The target is a GtrA-like protein domain-containing protein from Opitutae.

Target sequence: MAALASAFFILWGVYINWNYGTEAIIQVGVTQGIISFVSTFISSDALQRLYRTIKRFGWHGSINVPVGFLLINGAIFGAHFLAGTPRILPTMAPGLIVSVFFCSAYTYRLSLAFAKREA

Starting minibinder sequence: SPDPYEVKVAYEEHLEERLEVLEALVDDMDEIVEKVGGPFARFLRMQFANQRDATRFLLNLVRQ

The predicted pose of the binder on its target:
């Protein structure tokens, strides 16, 4: 359920920024909700397009993991920065942990799919 | 500029590849949740399943 996953990230962000006032709490909740929704559509798309680009340059597909991680989380950091989130990195912490596993697992299955087509 | 029909077909193929990957990942996570369990594995499965469902939604829109 997309709503349940988003709810956790929203509540975490609210908790981390609790002492910065009601306006900060509302802004962080909204920002985190938008990030969660957009990430559901964009993060796998980004990894897939990046993987194809890496392979076109002749690089090993595993580079997709660190580069994809930095690209996705760099964009999320930028969103929090522009929105004015008081404590950006603690707010991002659970998403950073999840994205390590997401980037690794997605890239692994992508590499299997690409290898299957070339066999 | 590219033909709108060719753009649609290319995007549809991109979505089909993405769905294949995500369906495989959800199956992987179903096995992990069954064998190991725990709230983290269930949360990660939920993340992959949400992206699978979003991809299915987008694919249905494109095919109409």
């Amino acid at each position: 359920m997309a709503a349940l996953a988003s709810a956790f990230f929203i509540l975490w962000g609210v908790y981390i920024n609790w002492n910065y006032g009601t306006e900060a709490i509302i802004q962080v909740g909204v920002t985190q909700g938008i990030i969660s929704f957009v990430s559901t559509f964009i993060s796998s798309d980004a990894l897939q397009r990046l993987y194809r680009t890496i392979k076109r340059f002749g690089w090993h597909g595993s580079i997709n993991v660190p580069v994809g991680f930095l690209l996705i989380n760099g964009a999320i950091f930028g969103a929090h920065f522009l929105a004015g989130t008081p404590r950006i990195l603690p707010t991002m912490a659970p998403g950073l942990i999840v994205s390590v596993f997401f980037c690794s697992a997605y890239t692994y299955r992508l590499s299997l799919a690409f290898a299957k087509r070339e066999a | 500029s590219p033909d709108p029909y060719e753009v649609k077909v290319a995007y549809e193929e991109h979505l089909e590849e993405r769905l294949e990957v995500l369906e495989a990942l959800v199956d992987d996570m179903d096995e992990i949740v069954e064998k190991v369990g725990g709230p983290f594995a269930r949360f990660l499965r939920m993340q992959f399943a949400n992206q699978r469902d979003a991809t299915r939604f987008l694919l249905n829109l494109v095919r109409q």

All complexes described here are computer models, and the binding outcomes drawn from them are predictions rather than measurements.

The first round puts phenylalanine in place of both Leu22 and Leu25 on the binder's first helix. Both leucines touch target Tyr106, and Leu25 also meets target Ala105 and Arg109. The pair is predicted to diminish binding sharply. No reliable docked arrangement emerges, perhaps because the rings are too bulky, though neither can be blamed alone. The starting sequence remains the working design.

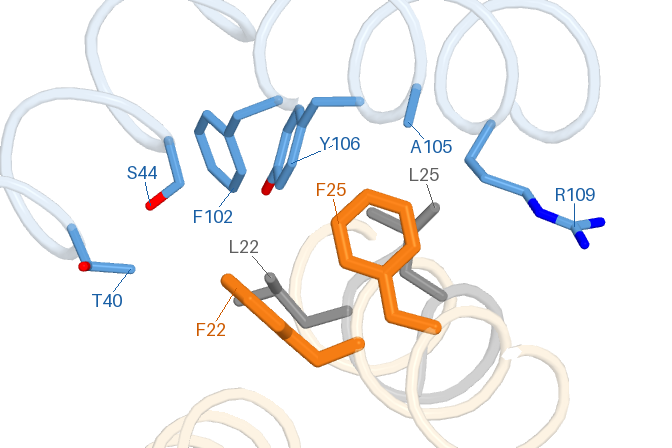
Phenylalanine in place of Leu22 and Leu25 near target Tyr106 and Arg109, with old side chains gray, new ones orange and target residues blue. In every panel, a dashed line is a polar contact in that particular model; only those that persist from model to model count as bonds in the text.

Next comes tyrosine in place of Phe40, a second-helix residue resting against target Ile97 and Phe101. This variant underperforms in silico and is dropped. The tyrosine makes no lasting contact, suggesting that its hydroxyl suits this greasy patch poorly.

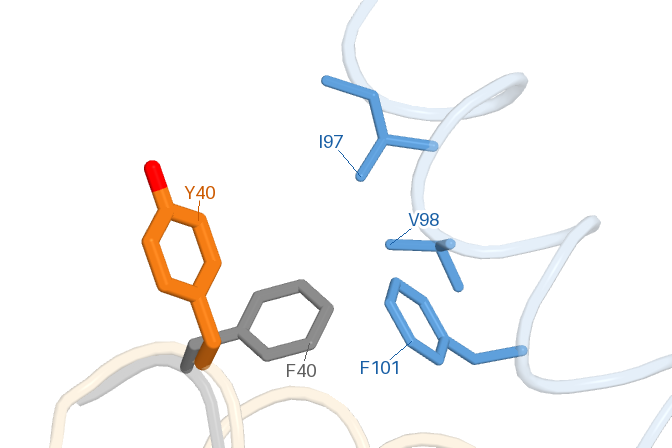
Tyrosine in place of Phe40, near target Ile97 and Phe101.

Round three tries glutamine in place of Asn50, which hydrogen-bonds from the second helix to the backbone of target Ala2. Predicted binding is essentially unchanged, and asparagine stays. Glutamine touches the same alanine without the hydrogen bond, so that bond may contribute little.

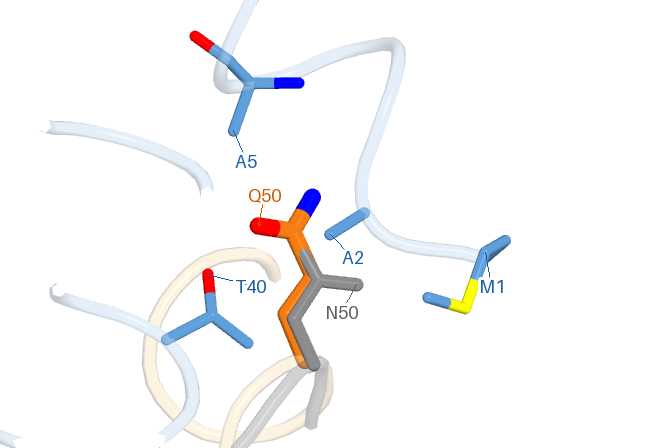
Glutamine in place of Asn50, near target Met1 and Ala2.

Proline in place of Glu20 alters a first-helix position with no persistent target contact. The mutation is predicted to boost binding and joins the working design. Proline also stays off the target, but binder Arg18 gains a hydrogen bond to target Ser44, while binder His14 loses its hydrogen bonding to target Gln48. Proline may bend the helix subtly, although the contacts do not clearly explain the gain.

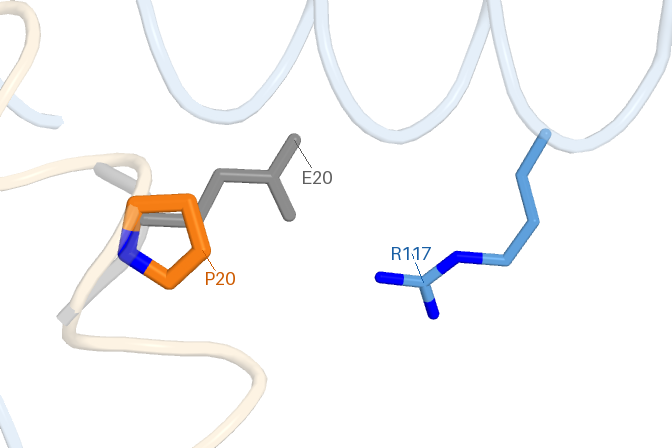
Proline in place of Glu20, with target Arg117.

Round five combines tryptophan in place of Phe48 with isoleucine in place of Ala54, both on the second helix. The phenylalanine touches target Phe102 and Ala105, and the alanine meets target Thr40 and Phe41. In silico, the pair greatly underperforms the working design and is discarded. Both positions keep their partners, and tryptophan adds target Phe101, but binder Leu22 and Gln47 each lose a contact. Crowding is plausible, though this round cannot separate the mutations.

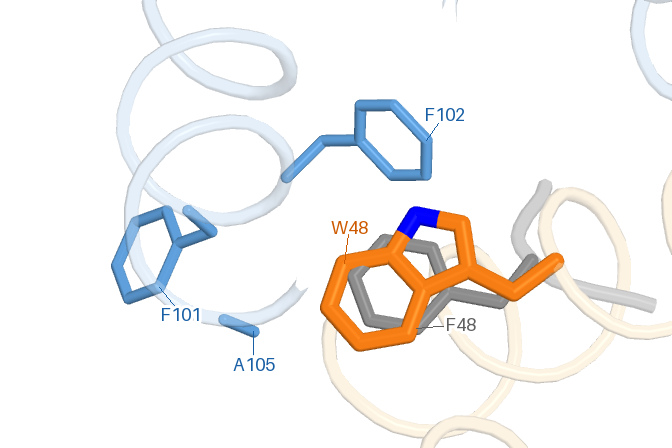
Tryptophan in place of Phe48, near target Phe101, Phe102 and Ala105.

Another pairing puts tryptophan in place of Phe43 and methionine in place of Ala54. On the second helix, Phe43 lies against target Phe8, Phe9 and Val98, and Ala54 against target Thr40 and Phe41. Together they are predicted to diminish binding substantially, so neither is kept. Tryptophan additionally reaches target Pro94, and methionine target Phe37, so touching more residues apparently does not ensure a better fit.

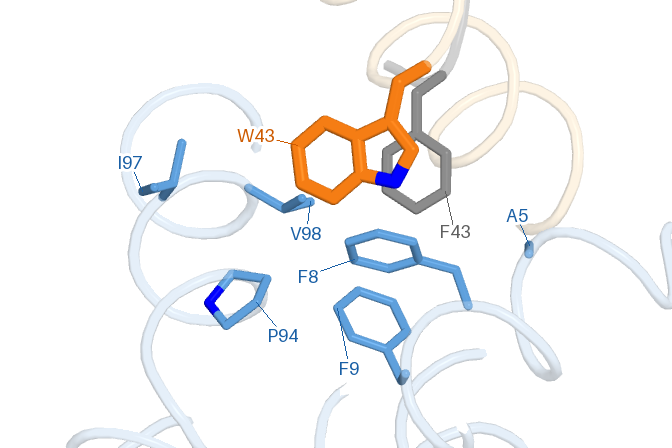
Tryptophan in place of Phe43, near target Phe8, Phe9, Pro94 and Val98.

On the first helix, leucine goes in place of Glu17, which forms salt bridges with target Arg52 and Arg117 and a hydrogen bond with target Gln48. The design underperforms in silico, and glutamate remains. Leucine nestles against target Gln48, Phe114 and Arg117, but this packing probably cannot repay the lost charge pairing.

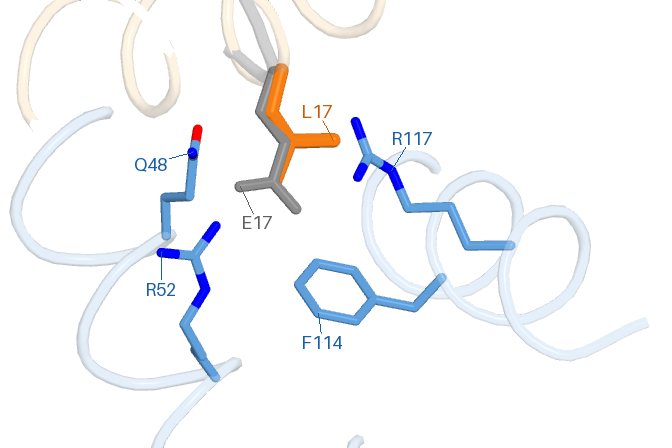
Leucine in place of Glu17, near target Arg52, Phe114 and Arg117.

Round eight tests alanine in place of Phe57, a second-helix residue that only grazes target Phe41. Computed binding holds steady, and the working design stays as it is. Alanine makes no stable contact, so the ring seems dispensable here.

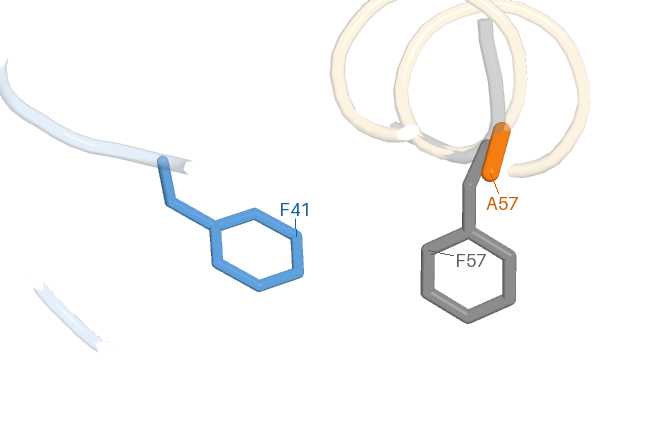
Alanine in place of Phe57, near target Phe41.

Threonine in place of Glu17 revisits the binder's link to target Gln48, Arg52 and Arg117. This mutation is predicted to diminish binding severely and is rejected. Threonine hydrogen-bonds to target Arg117 but cannot form either salt bridge. With both a nonpolar and a neutral polar replacement falling short, the negative charge probably matters.

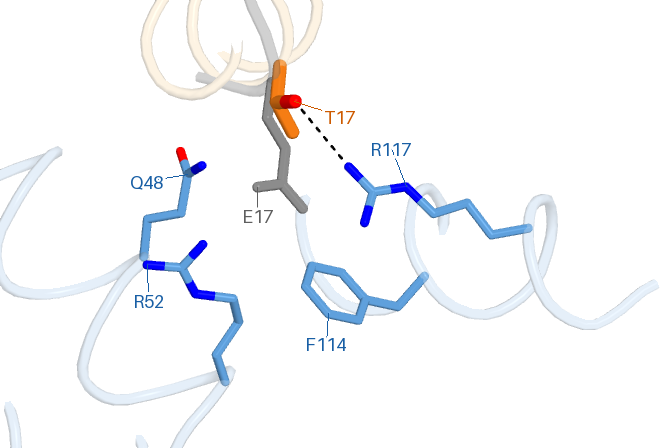
Threonine in place of Glu17, near target Gln48, Arg52 and Arg117.

Round ten places histidine in place of Gln51, a second-helix residue that touches target Thr40 and Phe102 and hydrogen-bonds to the backbone of target Ser44. It outperforms the working design in silico and is carried forward. Histidine keeps both packing partners without the hydrogen bond, while binder Leu25 gains target Phe102 and binder Phe48 gains target Phe101. The compact ring may help neighboring hydrophobic residues settle.

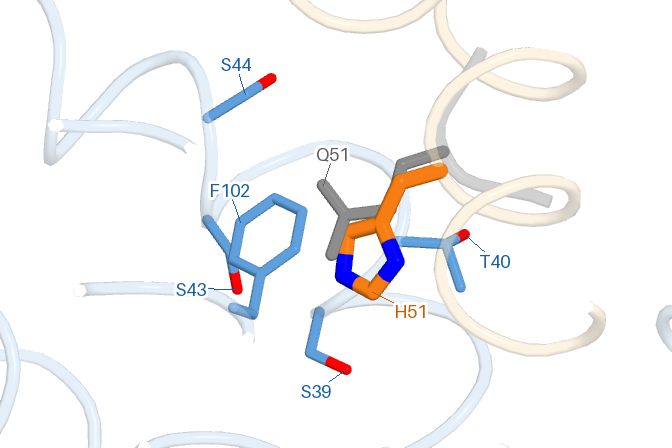
Histidine in place of Gln51, near target Thr40, Ser44 and Phe102.

Tyrosine in place of Ala54 follows, at the binder's contact with target Thr40 and Phe41. The variant underperforms by a wide margin in silico and is set aside. Tyrosine touches target Phe37 and Phe41 but loses Thr40. Every design that enlarges this alanine has fared much worse, which suggests a tight space.

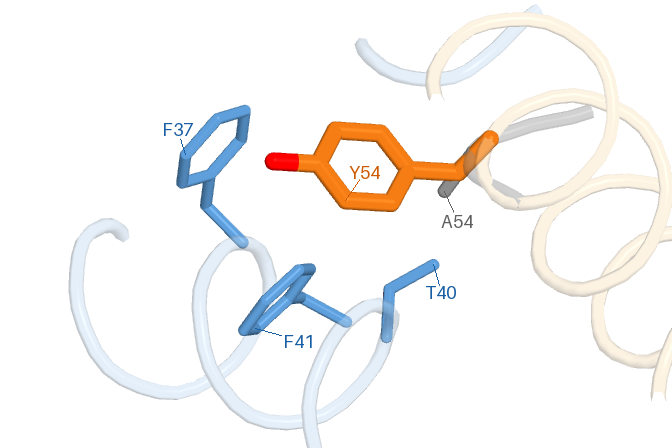
Tyrosine in place of Ala54, near target Phe37, Thr40 and Phe41.

Round twelve introduces alanine in place of Arg18 on the first helix. The arginine forms a salt bridge with target Asp45, hydrogen-bonds to target Ser44 and the Phe41 backbone, and leans on target Gln48. The change is predicted to diminish binding, so arginine is retained. Alanine merely brushes target Ser44, Gln48 and Tyr106, and the missing polar interactions likely account for the loss.

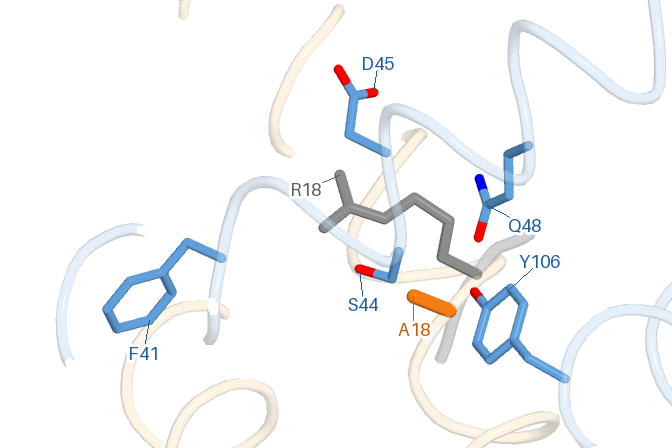
Alanine in place of Arg18, near target Ser44, Asp45 and Gln48.

The next mutation is tyrosine in place of Leu44, which sits on the second helix against target Val98 and Phe101. In silico it underperforms heavily, and leucine stays. Tyrosine keeps both partners, but binder Phe40 loses its hold on target Ile97 and Phe101. The larger side chain appears to dislodge its neighbor.

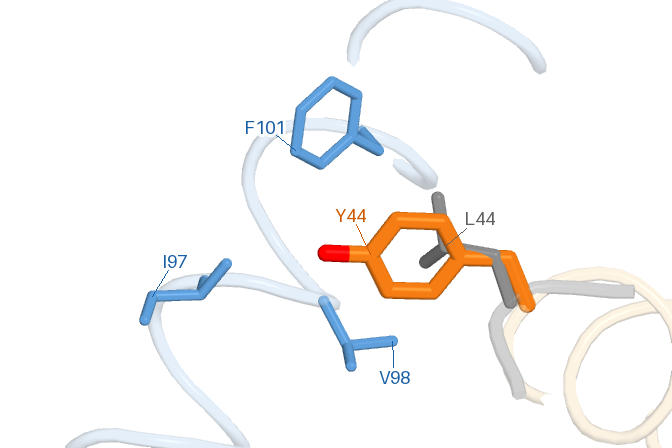
Tyrosine in place of Leu44, near target Ile97, Val98 and Phe101.

Round fourteen puts glutamate in place of Pro20, restoring the original residue, and glutamate in place of Gln47. The proline has no regular target partner, while the second-helix glutamine touches target Phe9 and Val98. The pair is predicted to boost binding, and both enter the working design. Binder Glu20 remains off the interface and Glu47 keeps the same partners. Elsewhere, binder Phe57 settles onto target Phe41, while binder Leu22 and Leu25 each lose a contact. These shifts leave the gain unexplained, and neither mutation can take sole credit.

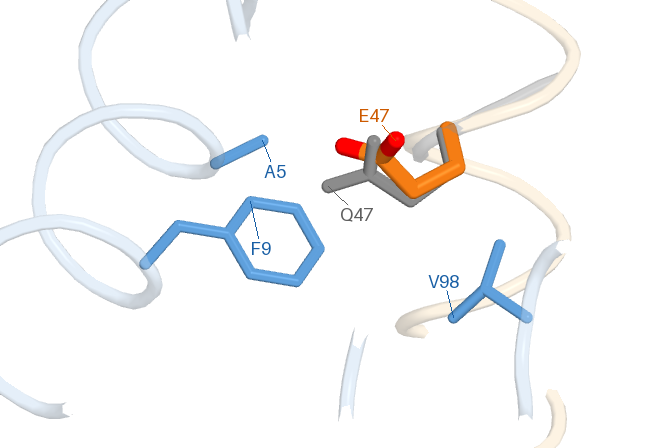
Glutamate in place of Gln47, near target Ala5, Phe9 and Val98.

Tryptophan in place of Phe48 now appears alone, where the phenylalanine touches target Phe101, Phe102 and Ala105. It roughly matches the working design in silico and is not adopted. Tryptophan keeps both aromatic partners and trades target Ala105 for Val98. This tolerance hints that isoleucine at binder position 54 caused the trouble in round five, although the surrounding sequence has since changed.

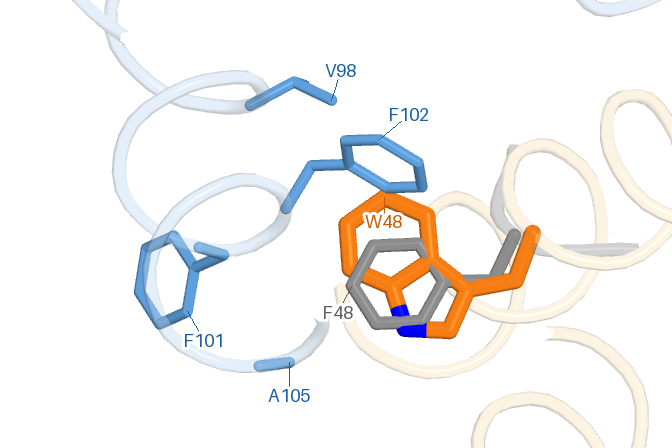
Tryptophan in place of Phe48, near target Val98, Phe101 and Phe102.

Aspartate in place of Arg18 reverses the charge of the binder residue engaging target Phe41, Ser44, Asp45 and Gln48. Predicted binding stays about level, and the working design keeps arginine. Aspartate loses the salt bridge but hydrogen-bonds to target Ser44 and Tyr106. Given the loss with alanine, hydrogen bonding seems to matter more here than positive charge.

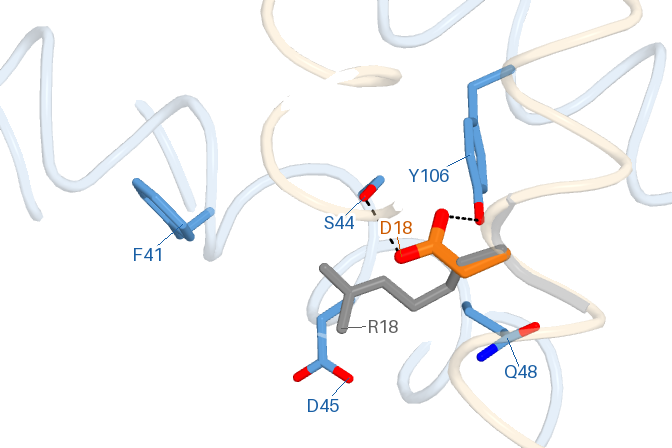
Aspartate in place of Arg18, near target Ser44, Asp45 and Tyr106.

The best design is the one from round fourteen, which far outperforms the start in silico. It differs only by glutamate in place of Gln47 and histidine in place of Gln51.

Final sequence: SPDPYEVKVAYEEHLEERLEVLEALVDDMDEIVEKVGGPFARFLRMEFANHRDATRFLLNLVRQ

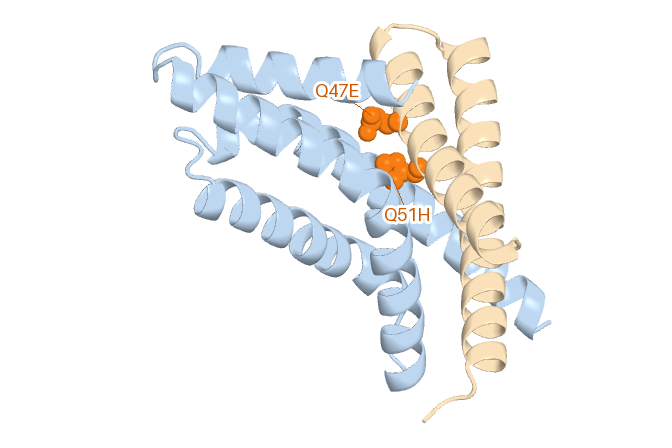
The final complex, with the target pale blue, the binder pale orange and binder Glu47 and His51 as orange spheres.

For this target, the predictions favor a first helix that combines polar and hydrophobic contacts. Binder position 17 is best served by glutamate facing target Arg52 and Arg117, and position 18 by a side chain that can hydrogen-bond to target Ser44. Leucines at 22 and 25 suit the surface around target Tyr106. Binder Asp28 pairs with target Arg109, though its importance is untested.

On the second helix, the models favor hydrophobic Phe40, Phe43 and Leu44, with phenylalanine or tryptophan at 48, covering the target's patch around Phe9, Val98, Phe101 and Phe102. They also prefer histidine at binder position 51, a small alanine at 54, and glutamate at 47 alongside Glu20, while positions 50 and 57 appear more forgiving. They argue against neutralizing position 17, stripping the polar group from 18, placing phenylalanine at both 22 and 25, putting tyrosine at 40 or 44, and adding bulk at 54.